The binder covers a surface on a DUF1488 domain-containing protein from Nitrosomonadales made of an exposed strand edge, the helix beside it and a loop near the C-terminus. Every structure here is computed, and every statement about binding is inferred from those models, with nothing measured.

Target sequence: MNHHRVKRNEFRLGDGAAVSIEYWTDPKTVCVAAFGTDGHQISLAVYQASVDSADAFNPQIQEALIDSLANALEYDLINHPEIHVRKR

Starting binder: GLIVRIKRNVLVRIGGNEVEVPQEYEVDLDADIVTKIFSFPIPDPDGKELPIAKLVIDNLRALLQ

Predicted structure:
């Protein structure tokens, strides 16, 4: 992962671990994932949303996608960590 | 219309092993259709199927109205 990540939110998991929700964008894609203080990805997945046209990928659409994915990821990590937190 | 493809992986148990499987959805906001491209059944104790797709739909519709 080579992209500049932008911090969107921070919270703690049920075990107390600090988590940063961070996002980055490609020309038609928003990506969101969760990271620990050591910079390693905590979430199993990178949540991705792509649009079918770069012309449709304006800043307002980007913000709505970022917000949607970030909220979904936070909810999933808090409520269903057994399937959404990366297993080592 | 605007078409959005949503993708993430989840862990599922198959035959006693935990396996990472993808989930993919396509949302056509003009046709008001959500298509599951690939989805493995996972526990949904809140009874809220496709919460990620629902959030995307709700936010995009609020923006585009």
């Amino acid at each position: 992962m080579n992209h500049h990540r932008v911090k969107r939110n921070e919270f703690r998991l049920g075990d107390g671990a600090a988590v940063s929700i961070e996002y980055w964008t490609d020309p038609k894609t928003v990506c969101v994932a969760a990271f620990g203080t050591d910079g390693h990805q905590i979430s199993l997945a990178v949540y991705q949303a792509s649009v079918d046209s770069a012309d449709a990928f304006n800043p307002q659409i980007q913000e709505a996608l970022i917000d949607s994915l970030a909220n979904a990821l936070e909810y999933d990590l808090i409520n269903h960590p057994e399937i959404h937190v990366r297993k080592r | 219309g605007l078409i959005v493809r949503i993708k993430r992986n989840v862990l599922v148990r198959i035959g006693g092993n935990e396996v990472e499987v993808p989930q993919e959805y396509e949302v056509d906001l003009d046709a008001d259709i959500v298509t599951k491209i690939f989805s493995f059944p996972i526990p949904d104790p809140d009874g809220k199927e496709l919460p990620i797709a629902k959030l995307v739909i709700d936010n995009l519709r609020a923006l585009l109205q």

The binder's first strand pairs with target Gln48, Ser50 and Asp52, while its helix lies along the target's helix. Substitutions are always in the binder, and each is made in the parent sequence, meaning the best design so far.

Alanine in place of Val4 is predicted to be severely damaging. The valine only grazes target Ala49, Ser50, Val51 and Leu65, yet with alanine no reliable complex emerges. Valine's preference for strand geometry may help hold this edge in shape.

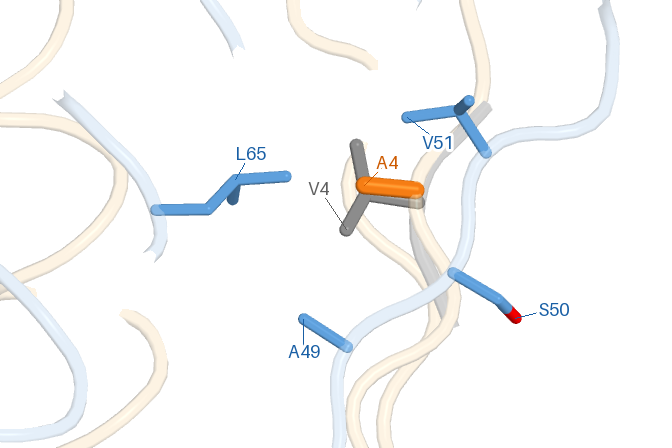
Alanine in place of Val4 near target Ala49, Ser50, Val51 and Leu65, with the old side chain gray, the new one orange and target residues blue. Here and below, any dashes link polar atoms that lie close in one sampled model; the text goes by what most predictions agree on, which may be fewer bonds.

With proline in place of Leu2, the modelled interface deteriorates. Leucine rests against target Val51, whereas proline meets target Ala56, apparently giving up a useful hydrophobic contact.

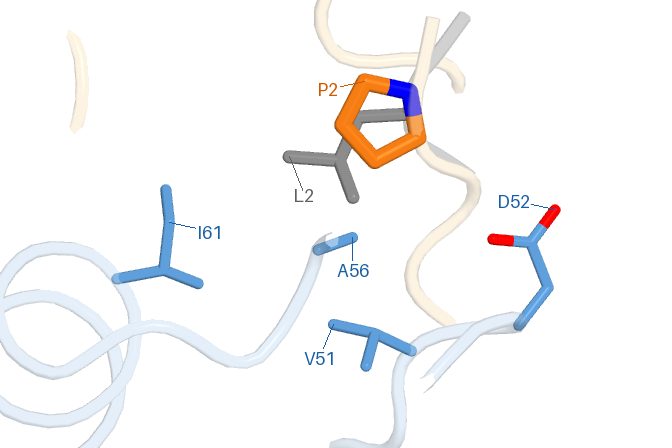
Proline in place of Leu2, with target Val51, Asp52, Ala56 and Ile61.

Histidine in place of Arg5 is predicted to strengthen binding, and this design becomes the parent sequence. Both residues form a backbone hydrogen bond with target Ser50, so the local contact does not explain the gain. Farther away, binder Lys48 picks up packing with target His80 and a salt bridge to target Glu82, while binder Leu55 loses packing.

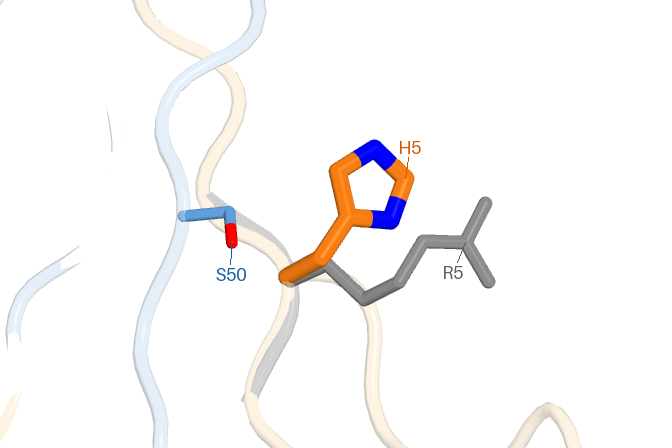
Histidine in place of Arg5, with target Ser50.

A design with lysine in place of Glu20, phenylalanine in place of Leu55 and glutamine in place of Leu63 scores far below the parent. Lysine keeps the contact with target Leu44, and phenylalanine adds contacts with target Ser68, Asn71 and Ala72. Glutamine trades packing on target Gln60 for a hydrogen bond and a contact with target Ala64. Binder Val10 and Ile42 lose target Ile83, which may outweigh these gains, but no single substitution can be blamed.

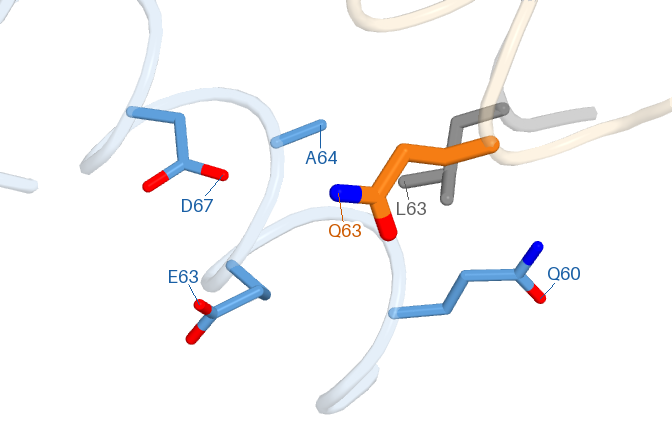
Glutamine in place of Leu63, with target Gln60, Glu63, Ala64 and Asp67.

Combining leucine in place of Ile6, alanine in place of Leu55 and lysine in place of Arg61 gives a poorer predicted binder. Leu6 sits closer against target Ala49, Ala55 makes a backbone hydrogen bond to target Ser68, and position 61 has no lasting contact either way. Binder Val10 and Ile42 again lose their hold on target Ile83.

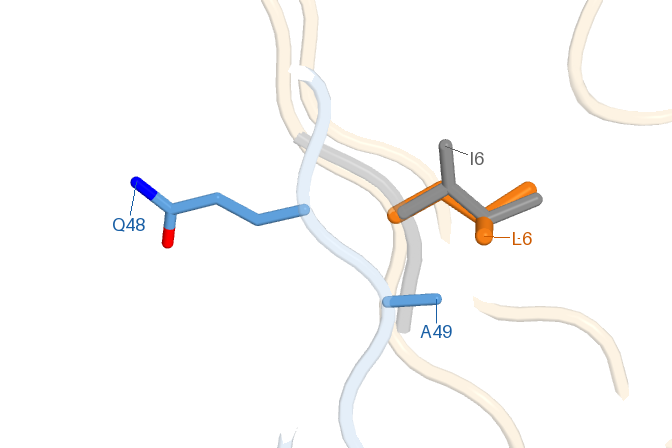
Leucine in place of Ile6, with target Gln48 and Ala49.

Proline in place of Leu29, histidine in place of Ser39 and valine in place of Ile52 are together predicted to be advantageous, and all are carried forward. The first two lie in loops without steady target contacts. Isoleucine reaches target Tyr47, Leu69 and Ala72, while the shorter valine keeps only Ala72. Binder Lys48 exchanges its contacts with target His80 and Glu82 for a backbone hydrogen bond to target Tyr75, and binder Leu55 gains target Asn71. The smaller side chain may let the helix settle differently, though the loop changes could equally be responsible.

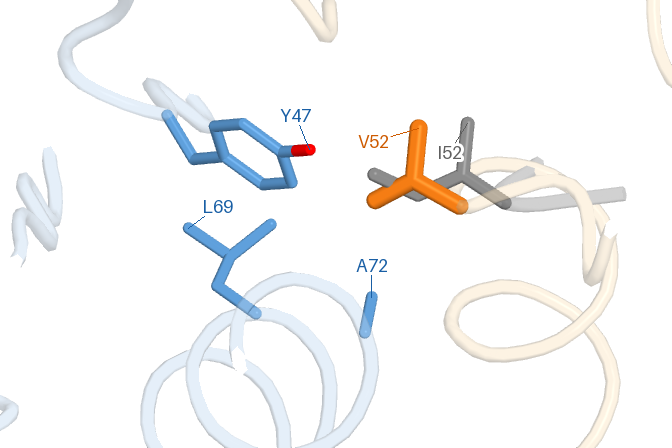
Valine in place of Ile52, with target Tyr47, Leu69 and Ala72.

With leucine in place of Ile6, isoleucine in place of Lys54 and alanine in place of Leu55, the modelled interface deteriorates sharply. Leu6 meets target Ala49, and position 54 stays out of contact. Alanine gives up leucine's packing on target Asn71 and Ala72, and binder Lys48 and Leu50 both release target Tyr75. Thinner coverage of the target helix is a plausible cause.

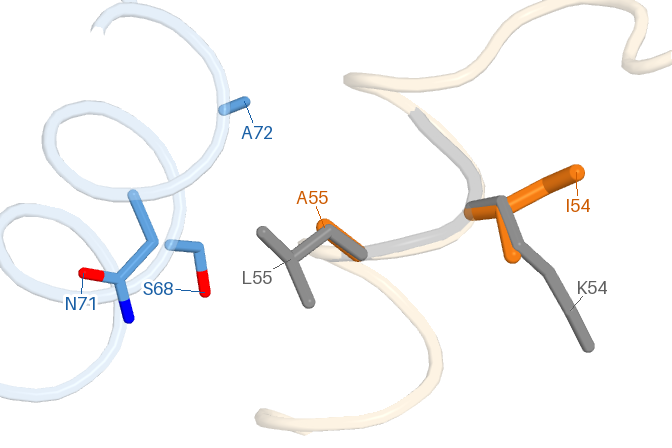
Alanine in place of Leu55 and isoleucine in place of Lys54, with target Ser68, Asn71 and Ala72.

Methionine in place of Glu49, aspartate in place of Leu55 and alanine in place of Leu64 are jointly predicted to weaken binding greatly. Aspartate hydrogen-bonds to target Ser68 but abandons the packing on target Asn71 and Ala72, and a charge is probably costly to bury between helices. Positions 49 and 64 lose what faint contacts they had.

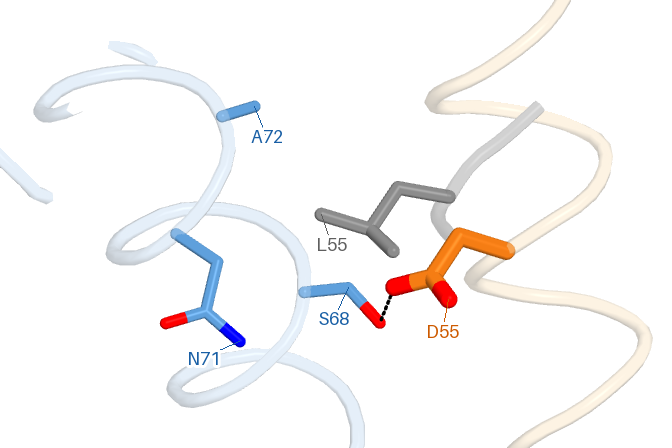
Aspartate in place of Leu55, with target Ser68, Asn71 and Ala72.

Leucine in place of Gln23 scores far below the parent. Neither residue contacts the target steadily, yet binder Ile42 loses target Ile83, and binder Lys48 and Leu50 lose target Tyr75. The effect seems indirect, perhaps through the binder's own fold.

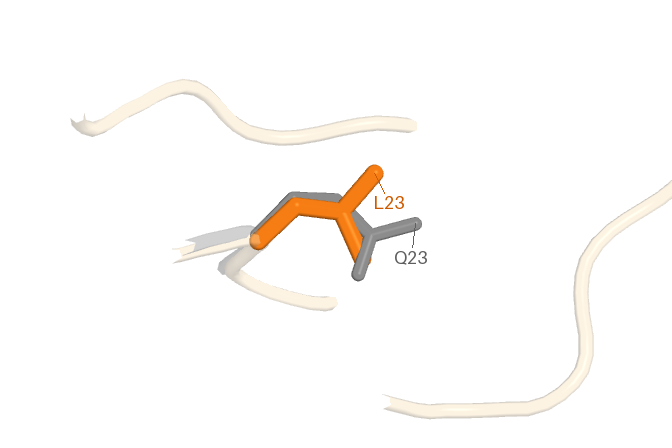
Leucine in place of Gln23, with no target residue near enough to draw.

On its own, leucine in place of Ile6 is predicted to be damaging. Isoleucine merely brushes target Gln48 and Ala49, while leucine packs against Ala49, so the contacts do not account for the drop. As at position 4, a beta-branched residue may support the strand better.

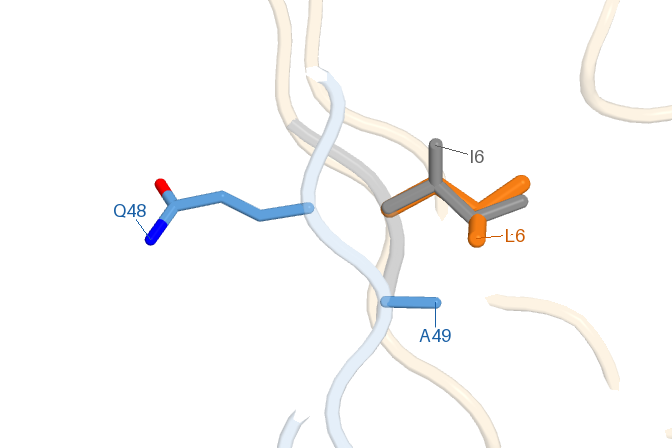
Leucine in place of Ile6, with target Gln48 and Ala49.

Leucine in place of Ile6, joined by glutamate in place of Lys48 and lysine in place of Ile57, makes a much poorer predicted binder. Leu6 again meets target Ala49, and position 57 has no steady partner. Glutamate loses the backbone hydrogen bond to target Tyr75. Repulsion from target Asp76 or Glu82 might add to the cost already seen for Leu6.

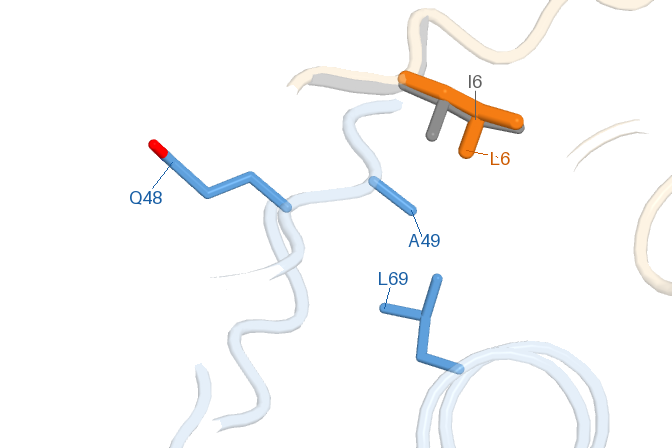
Leucine in place of Ile6, with target Gln48, Ala49 and Leu69.

A design carrying glutamine in place of Glu18, alanine in place of Glu49 and aspartate in place of Leu64 scores below the parent. Position 18 still only skims target Lys87, as position 49 does target Tyr75 and His80. Aspartate drops a light contact with target Ile61, and binder Leu11 loses target Lys87. These small shifts leave the cause unclear.

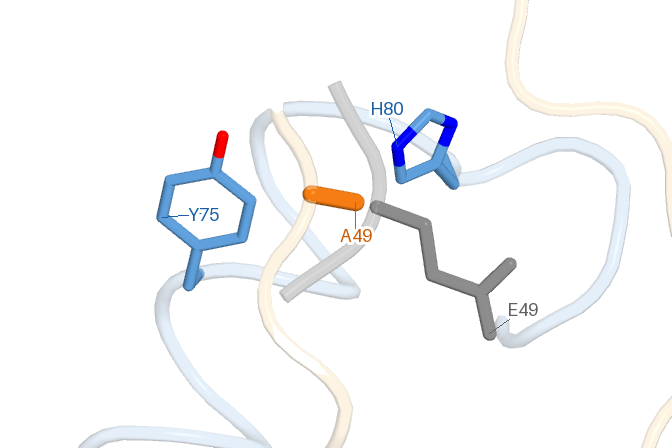
Alanine in place of Glu49, with target Tyr75 and His80.

Glutamine in place of Lys7 is predicted to be tolerated, with no real gain, so the parent stays. The hydrogen bond to target Gln48 runs between backbones and survives, suggesting that the positive charge is dispensable.

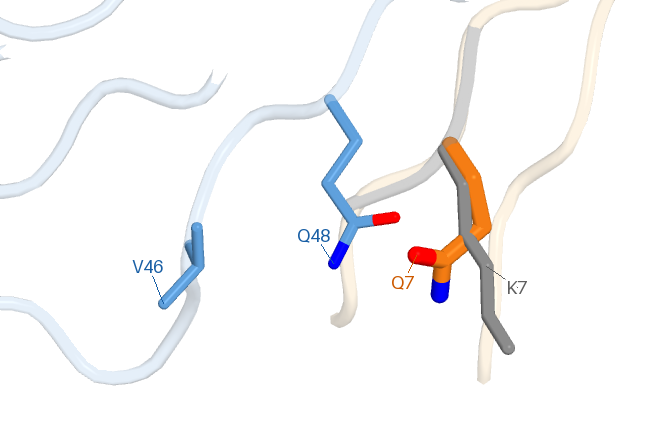
Glutamine in place of Lys7, with target Val46 and Gln48.

Alanine in place of Leu2 is predicted to weaken binding. It still touches target Val51, but with less hydrophobic surface. Taken with the proline result, this suggests that leucine's bulk is useful here.

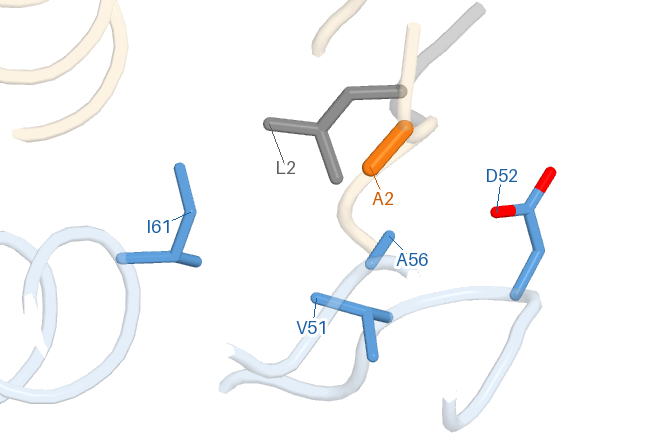
Alanine in place of Leu2, with target Val51, Asp52, Ala56 and Ile61.

With methionine in place of Glu49, threonine in place of Leu55 and serine in place of Asn59, the design scores far below the parent. Methionine gains target His80, but threonine packs on target Ser68 instead of Asn71 and Ala72, and the short serine loses asparagine's hydrogen bond to that same Ser68. Binder Leu11 also loses its backbone bond to target Ile83, so several anchors appear to loosen together.

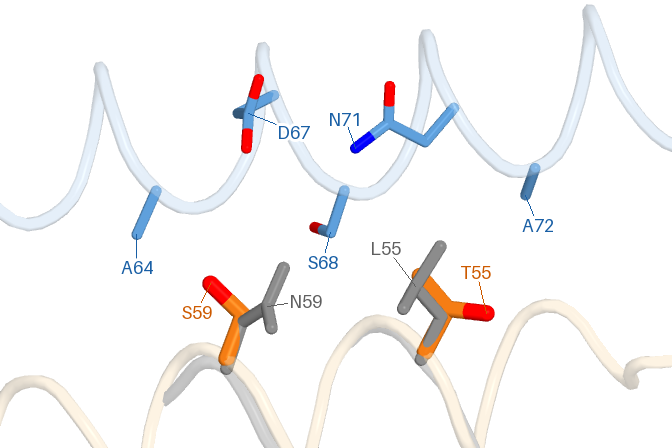
Threonine in place of Leu55 and serine in place of Asn59, with target Ala64, Asp67, Ser68, Asn71 and Ala72.

Phenylalanine in place of Ile3, arginine in place of Glu18 and glycine in place of Glu20 are predicted to be highly damaging as a set. In the parent, Ile3 pairs with target Asp52, Glu18 lies near target Lys87 and Glu20 rests on target Leu44. The new design has no dependable bound position, so its contacts cannot be read. Glycine could destabilize the second strand, or arginine could repel target Lys87.

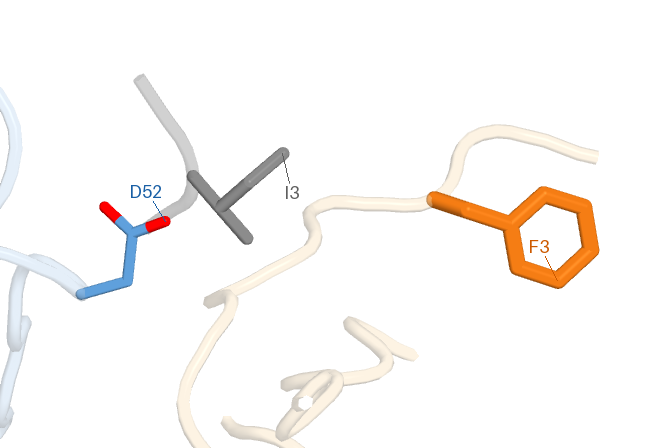
Phenylalanine in place of Ile3, overlaid on the parent's pose, with target Asp52.

Serine in place of Gly1 leaves the modelled interface about as good as before and is not kept. Both residues make only glancing contact with target Asp52.

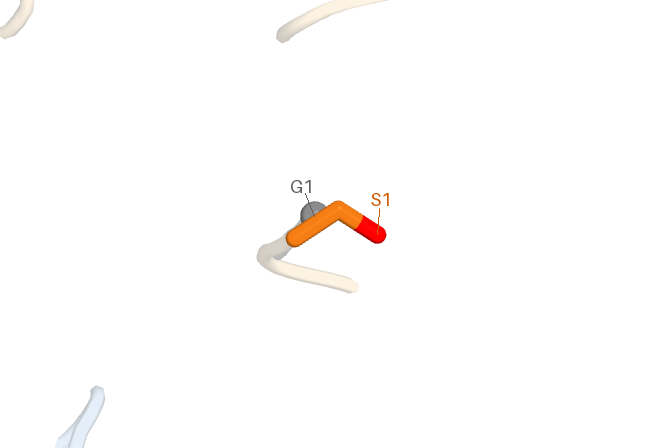
Serine in place of Gly1, with no target residue near enough to draw.

The best design carries His5, Pro29, His39 and Val52. It scores far above the starting binder, and its interface is predicted with confidence.

Final binder: GLIVHIKRNVLVRIGGNEVEVPQEYEVDPDADIVTKIFHFPIPDPDGKELPVAKLVIDNLRALLQ

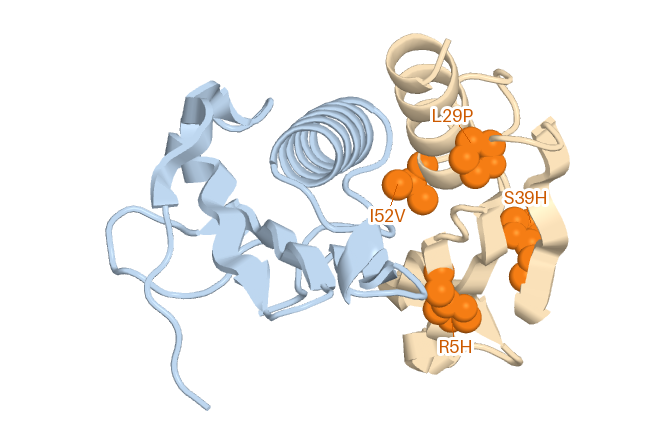
The final complex, with the target pale blue, the binder pale orange and side chains that differ from the start as orange spheres.

The predictions favor a binder strand whose residues 3, 5 and 7 pair with target Asp52, Ser50 and Gln48, with beta-branched Val4 and Ile6 between them and leucine at position 2 against target Val51. Histidine does better than arginine at position 5, and position 7 accepts lysine or glutamine. Binder Arg8 supplies a positive charge for target Asp76 and contacts target Tyr47, while hydrophobic Leu11 and Ile42 cover target Ile83.

Along the target helix, the favored arrangement puts binder Lys48 and Leu50 at target Tyr75, Val52 and Leu55 at target Ala72, and Asn59 as a hydrogen-bond partner for target Ser68. Binder Leu60 and Leu63 cover target Leu65 and Ile61. Every design replacing Leu55 scores lower, although each has other substitutions too. The models also argue against alanine or proline at position 2, alanine at 4, leucine at 6, and leucine at 23, even though that position has no steady contact with the target.